Scientist: The target is a helix-turn-helix protein from Actinomycetes, possibly just one domain of it.

Target sequence: MARPARPHPRDLTQSWPDTPSTSAVGEVARLFSLNLRAAIGERSLRAAATACELSHVTLASILDGRAWPDLETIAKLEHGLQTRLWPTA

Starting nanobody: QVKLQESGGGLVQPGGSLRLSCASSVPVSRLFYVGWYRQAPGKQRELVAGINSRGSTSYADSVKGRFTISRDDAKNTVFLQMNSLTTEDTAVYYCNADDIGGDGTGEYWGQGTQVTVSS

Folding the sequences together gives this model.
Amino acid sequence: MARPARPHPRDLTQSWPDTPSTSAVGEVARLFSLNLRAAIGERSLRAAATACELSHVTLASILDGRAWPDLETIAKLEHGLQTRLWPTA
Amino acid sequence: QVKLQESGGGLVQPGGSLRLSCASSVPVSRLFYVGWYRQAPGKQRELVAGINSRGSTSYADSVKGRFTISRDDAKNTVFLQMNSLTTEDTAVYYCNADDIGGDGTGEYWGQGTQVTVSS
Repeated sequence: MARPARPHPRDLTQSWPDTPSTSAVGEVARLFSLNLRAAIGERSLRAAATACELSHVTLASILDGRAWPDLETIAKLEHGLQTRLWPTA
Repeated sequence: QVKLQESGGGLVQPGGSLRLSCASSVPVSRLFYVGWYRQAPGKQRELVAGINSRGSTSYADSVKGRFTISRDDAKNTVFLQMNSLTTEDTAVYYCNADDIGGDGTGEYWGQGTQVTVSS
């Protein structure tokens, strides 16, 4: 019997990504996505995805809060963009 | 689905100016990234200028100081102002957008508009 799907990160805030979440894990995901947007900077989505060795679709879903990135994906993002993305504190 | 339509191309003399428009079927403020690309015959398509959803801009070195990308949220349009044109700027110019939202996720292209710089 399939378990109900867990909520997406965007479902844990009223307006993704700018409105703070009341969920602790949701807030981590939100802040991660903001750090990711800043690290991508002025690049196109496709240029950023190439730099991280990720698909365009995968990067888009993380930015839009439709996916929870796993550890491998977080590592690819931080390595490809040469910066820490996990929020502090 | 995002639909993009370019306009404003044409024939211009060296030193002249043109303003290209890219009309979007969705609010341009929603698009993660909008870029202007160009392709001359026999050459690869190259990025000319880009603007992200927060208004930050970038330019290819070959056009810095001459071209300005901007957006008008009220008109759902992204502009490329091209000044001090040279024959090296002759190309088909394409508008491109990245949409990250749900079923709209993807890269979208316009049909292109020809810019010809000739004396």

Colleague: The structures and binding effects here may be plausible, but all are predictions rather than measurements.

Scientist: Numbering sequentially along the nanobody, what does isoleucine 100 to phenylalanine do in CDR3?

Colleague: Predicted affinity decreases sharply. Ile100 packs against the target's Leu45, Ala60, Leu63 and Asp64, and its backbone hydrogen-bonds to Arg66. With phenylalanine, no reliable binding pose emerges. The ring is probably too bulky for this mostly hydrophobic site.

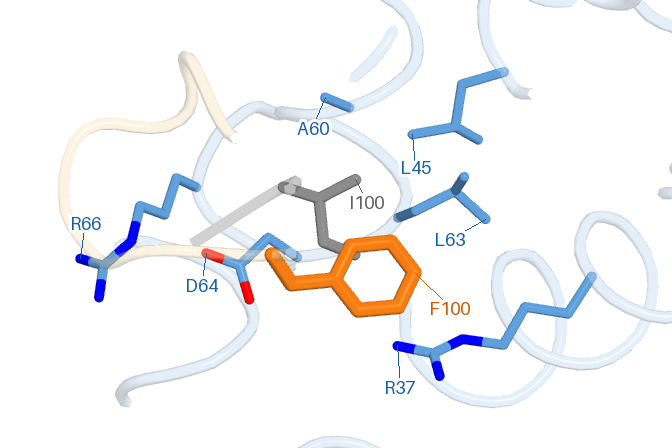
Isoleucine 100 to phenylalanine near the target's Leu45, Ala60 and Leu63, with the old side chain gray, the new one orange and target residues blue. These views use one predicted model apiece and draw its polar contacts as dashes; the description keeps to bonds found in a majority of the models.

Scientist: What about arginine 54 to glutamine, in CDR2?

Colleague: The variant is about level by the score, so the starting design remains the running best. Arg54 only grazes the target's Asp18, and Gln54 only grazes its Arg37, while the binder's Phe32 gains packing on Arg37. The positive charge at 54 seems dispensable.

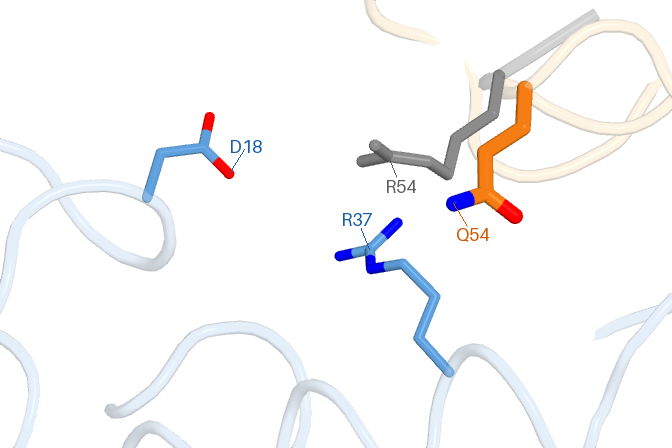
Arginine 54 to glutamine, with the target's Asp18 and Arg37.

Scientist: And aspartate 98 to histidine, in CDR3?

Colleague: That is far inferior by the score. Asp98 rests on the target's Leu45 and hydrogen-bonds to its backbone, whereas the histidine variant has no dependable pose. A small carboxylate is well suited to accepting a backbone hydrogen bond, and the larger ring may not reproduce that geometry.

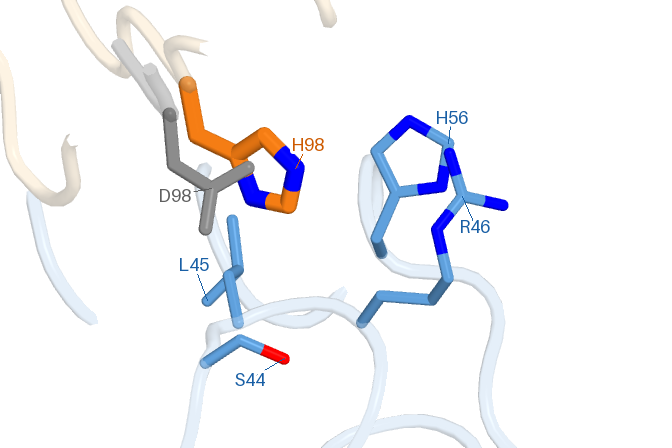
Aspartate 98 to histidine, with the target's Ser44, Leu45 and Arg46.

Scientist: How does isoleucine 100 to glutamate fare?

Colleague: There is a large decrease in predicted affinity, and the binder's placement becomes uncertain. Glutamate would bring a negative charge to where isoleucine meets the target's Leu45, Ala60 and Leu63, with Asp64 alongside. Shielding that charge from water is likely costly.

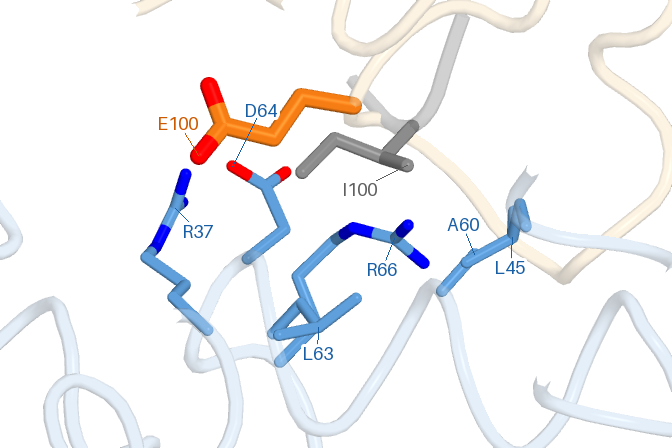
Isoleucine 100 to glutamate, laid onto the earlier pose, with the target's Leu45, Leu63 and Asp64.

Scientist: Suppose we pair serine 53 to phenylalanine in CDR2 with glycine 101 to tyrosine in CDR3?

Colleague: Predicted affinity increases, and this becomes the running best. Ser53 only brushes the target's Arg37, and Gly101 its Asp64 and Arg66. Now Phe53 packs on Arg37 and Tyr101 on Asp64. Aromatic rings offer broad surfaces for side chains to lie against, which could explain the gain, though neither swap can be credited alone.

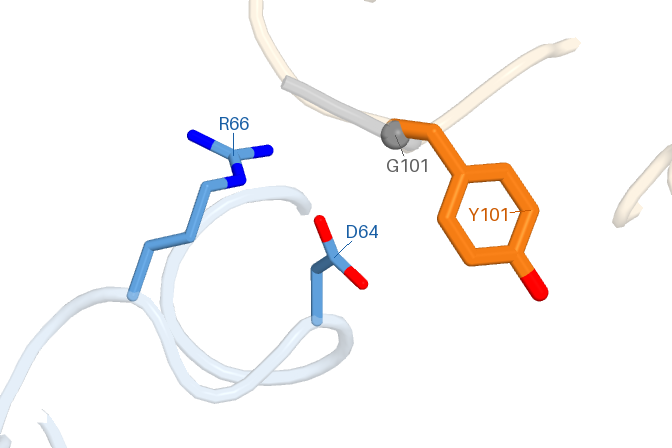
Glycine 101 to tyrosine, with the target's Asp64 and Arg66.

Scientist: From there, what about phenylalanine 32 to tyrosine in CDR1, with glycine 102 to phenylalanine in CDR3?

Colleague: By the score it is much inferior. Phe32 sits against the target's Ile40, Leu45 and Leu63, and Gly102's backbone hydrogen-bonds to the target's Asp64. The variant finds no convincing pose. The hydroxyl may be unwelcome among hydrophobic residues, or the loop may need glycine's flexibility.

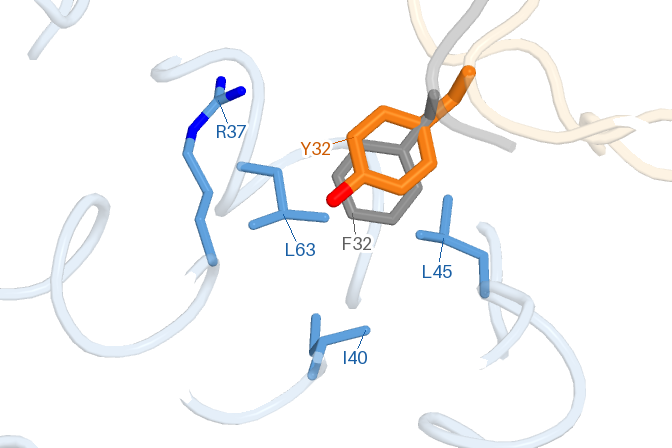
Phenylalanine 32 to tyrosine, with the target's Ile40, Leu45 and Leu63.

Scientist: What happens with arginine 54 to proline?

Colleague: Predicted affinity decreases greatly, with no trustworthy pose. In the running best, Arg54 only skims the target's Arg37, Ala38 and Gly41, so lost contacts hardly account for it. Proline restricts the backbone and may distort CDR2.

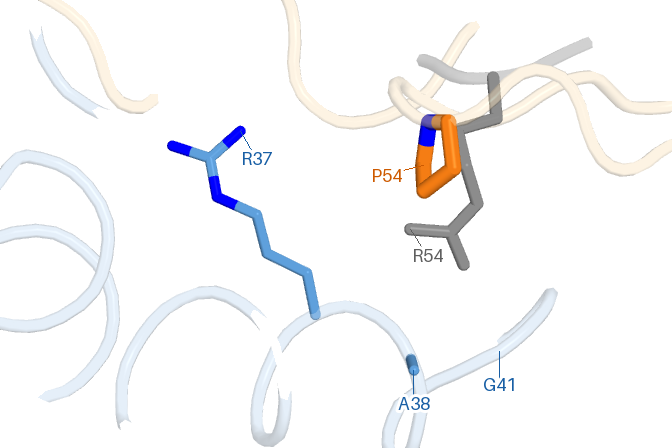
Arginine 54 to proline, with the target's Arg37, Ala38 and Gly41.

Scientist: And arginine 54 to glutamate?

Colleague: This variant is far inferior by the score and cannot be placed reliably. Glutamine's earlier neutral result suggests trouble with the added negative charge. Yet the target's nearby Arg37 might be expected to welcome an acid, so the contacts leave this unexplained.

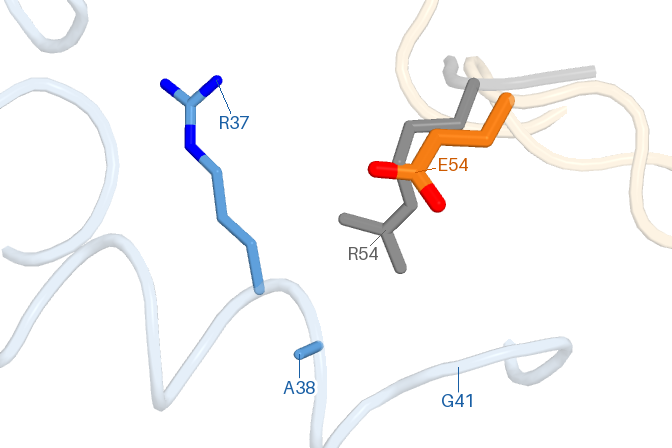
Arginine 54 to glutamate, with the target's Arg37, Ala38 and Gly41.

Scientist: How about serine 58 to glutamate in CDR2, plus glutamate 107 to aspartate in CDR3?

Colleague: Together they bring a steep decrease in predicted affinity. Ser58 packs on the target's Glu42, while Glu107 packs on its Arg46 and forms a salt bridge there. The variant has no clear pose. Glu58 could repel Glu42, and the shorter Asp107 could fall short of Arg46, but the effects can't be separated.

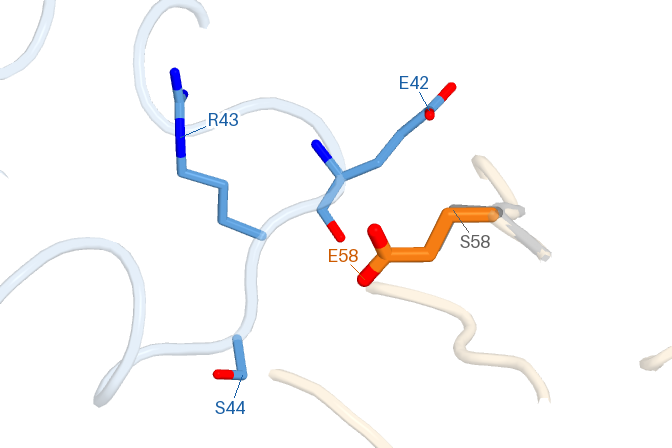
Serine 58 to glutamate, laid onto the earlier pose, with the target's Glu42, Arg43 and Ser44.

Scientist: What of tyrosine 33 to glutamate in CDR1, with asparagine 52 to arginine in CDR2?

Colleague: The pair is markedly inferior by the score. Tyr33 lies against the target's Arg43 and Ser44, and Asn52 hydrogen-bonds to the backbone of its Gly41. After the swaps, the pose is in doubt. Glutamate offers less packing surface, and arginine may be too long for asparagine's place.

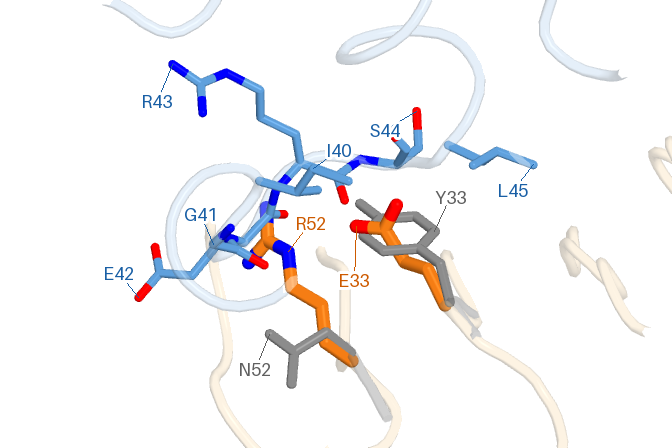
Tyrosine 33 to glutamate and asparagine 52 to arginine, laid onto the earlier pose, with the target's Gly41 through Ser44.

Scientist: And tyrosine 33 to arginine, with arginine 54 to serine?

Colleague: This is superior by the score, so both swaps join the running best. Arg33 keeps tyrosine's packing on the target's Arg43 and Ser44 and adds a hydrogen bond to the backbone of Glu42. Ser54 gives up arginine's faint contacts. Elsewhere, the binder's Ser56 gains packing on Glu42, while its Phe32 loses packing on Leu45. Arginine's long stem and hydrogen-bond-donating tip plausibly suit this target loop, although Ser54 may also contribute.

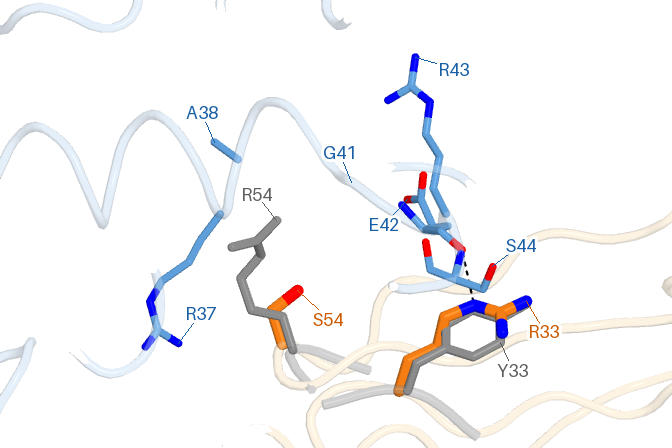
Tyrosine 33 to arginine and arginine 54 to serine, with the target's Arg37 and Gly41 through Ser44.

Scientist: What does serine 58 to arginine do, alongside glycine 106 to lysine in CDR3?

Colleague: Predicted affinity decreases heavily, and no pose is convincing. Ser58 lies against the target's Glu42, and Gly106 just reaches its His56. Arginine might seem a natural partner for Glu42, but variants with either charge at 58 have now suffered. Space may be tight there, though each also carries another swap.

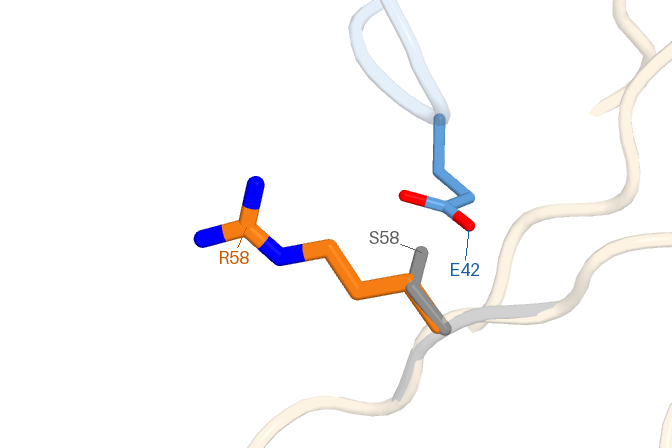
Serine 58 to arginine, laid onto the earlier pose, with the target's Glu42.

Scientist: How about threonine 57 to serine in CDR2, with aspartate 98 to threonine?

Colleague: The score marks it as far inferior, with the placement unresolved. Thr57 has only a glancing contact with the target's Glu42, while Asp98 hydrogen-bonds to the target backbone at Leu45. Given the histidine result, losing aspartate is the likelier cause, but this pair doesn't isolate it.

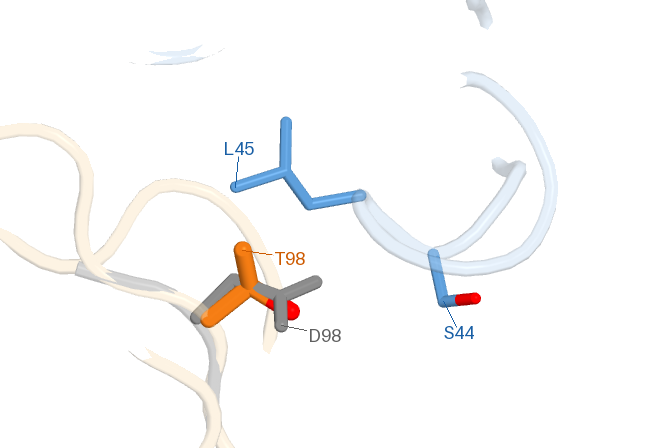
Aspartate 98 to threonine, laid onto the earlier pose, with the target's Ser44 and Leu45.

Scientist: And isoleucine 100 to aspartate?

Colleague: A large decrease in predicted affinity follows, without a credible pose. Here Ile100 packs on the target's Leu45, Ala60 and Leu63 and keeps its backbone bond to Arg66. Taken with glutamate and phenylalanine, this suggests the site needs both a nonpolar side chain and the right shape.

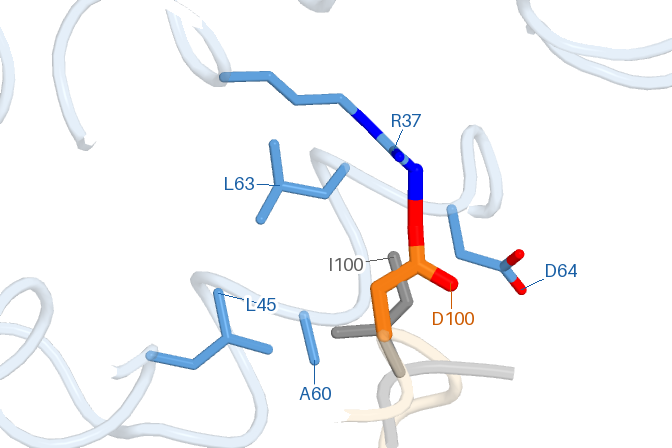
Isoleucine 100 to aspartate, with the target's Leu45, Ala60, Leu63 and Asp64.

Scientist: What about asparagine 52 to glutamine, with tyrosine 101 to leucine?

Colleague: It is substantially inferior by the score. Gln52 keeps the hydrogen bond to the target's Gly41 backbone, adds one to Glu42's, and packs on both. However, the binder's Arg33 and Ser56 lose their contacts with Glu42, and Leu101 only brushes the target's Asp64 and Arg66, where tyrosine packed on Asp64. Glutamine may displace its neighbors, so one residue's extra contacts need not help the whole interface.

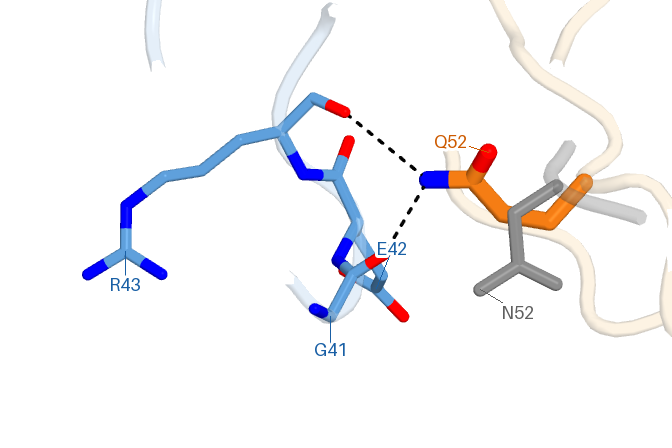
Asparagine 52 to glutamine, with the target's Gly41, Glu42 and Arg43.

Scientist: What does aspartate 99 to tyrosine do, in CDR3?

Colleague: Predicted affinity increases, making this the running best. Neither residue makes steady contact with the target, so the contacts don't explain it. An effect on the loop's shape or charge is possible.

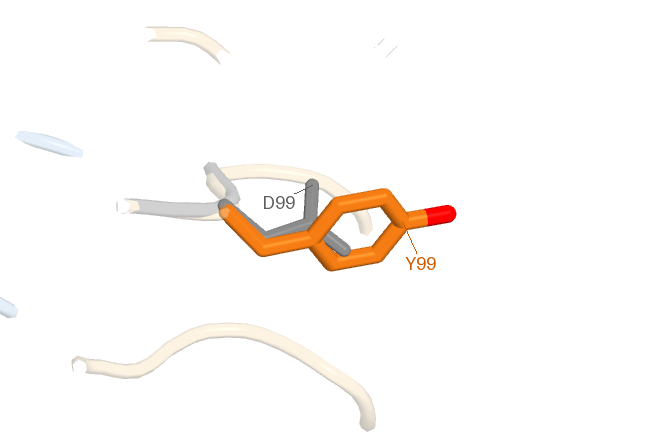
Aspartate 99 to tyrosine, with no target residue close enough to be drawn.

Scientist: Which design is best overall?

Colleague: That one, which carries Arg33, Phe53, Ser54, Tyr99 and Tyr101. It is far superior to the start by the score, and its interface is predicted with confidence.

Final nanobody: QVKLQESGGGLVQPGGSLRLSCASSVPVSRLFRVGWYRQAPGKQRELVAGINFSGSTSYADSVKGRFTISRDDAKNTVFLQMNSLTTEDTAVYYCNADYIYGDGTGEYWGQGTQVTVSS

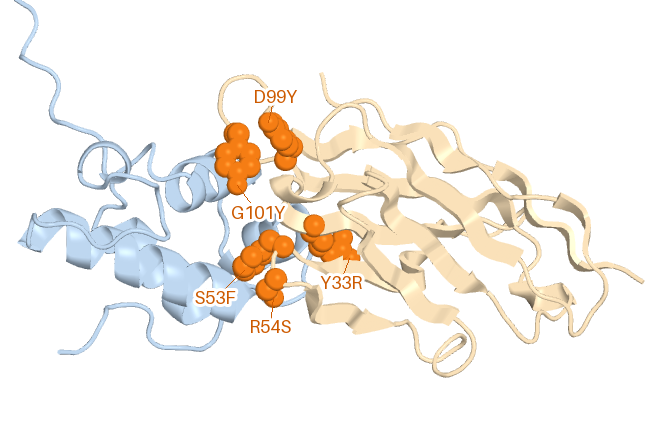
The whole final complex, with the target pale blue, the binder pale orange and side chains that differ from the start as orange spheres.

Scientist: So what does this target want from a binder?

Colleague: The predictions favor hydrophobic side chains on its helices: Phe32 against the target's Ile40, Leu45 and Leu63, and the branched Ile100 against its Ala60 and Leu63. They favor hydrogen bonds to the target backbone, from the long Arg33 to Glu42, the short Asn52 to Gly41 and the acidic Asp98 to Leu45.

Around these, the favored design sets aromatic rings at 53 and 101 against the target's Arg37 and Asp64, and small serines at 56 and 58 against its Glu42. Glu107 forms a salt bridge with the target's Arg46, while Thr105 and the Ile100 backbone hydrogen-bond to its Arg66. Tyrosine is preferred to aspartate at 99, without direct contact.

The predictions argue against acids or phenylalanine at binder position 100, histidine at 98, and proline or glutamate at 54. On weaker evidence from paired swaps, they also discourage longer side chains at 52 and 58, a hydroxyl on Phe32, an acid at 33, shortening Glu107, and replacing Tyr101, Gly102 or Gly106.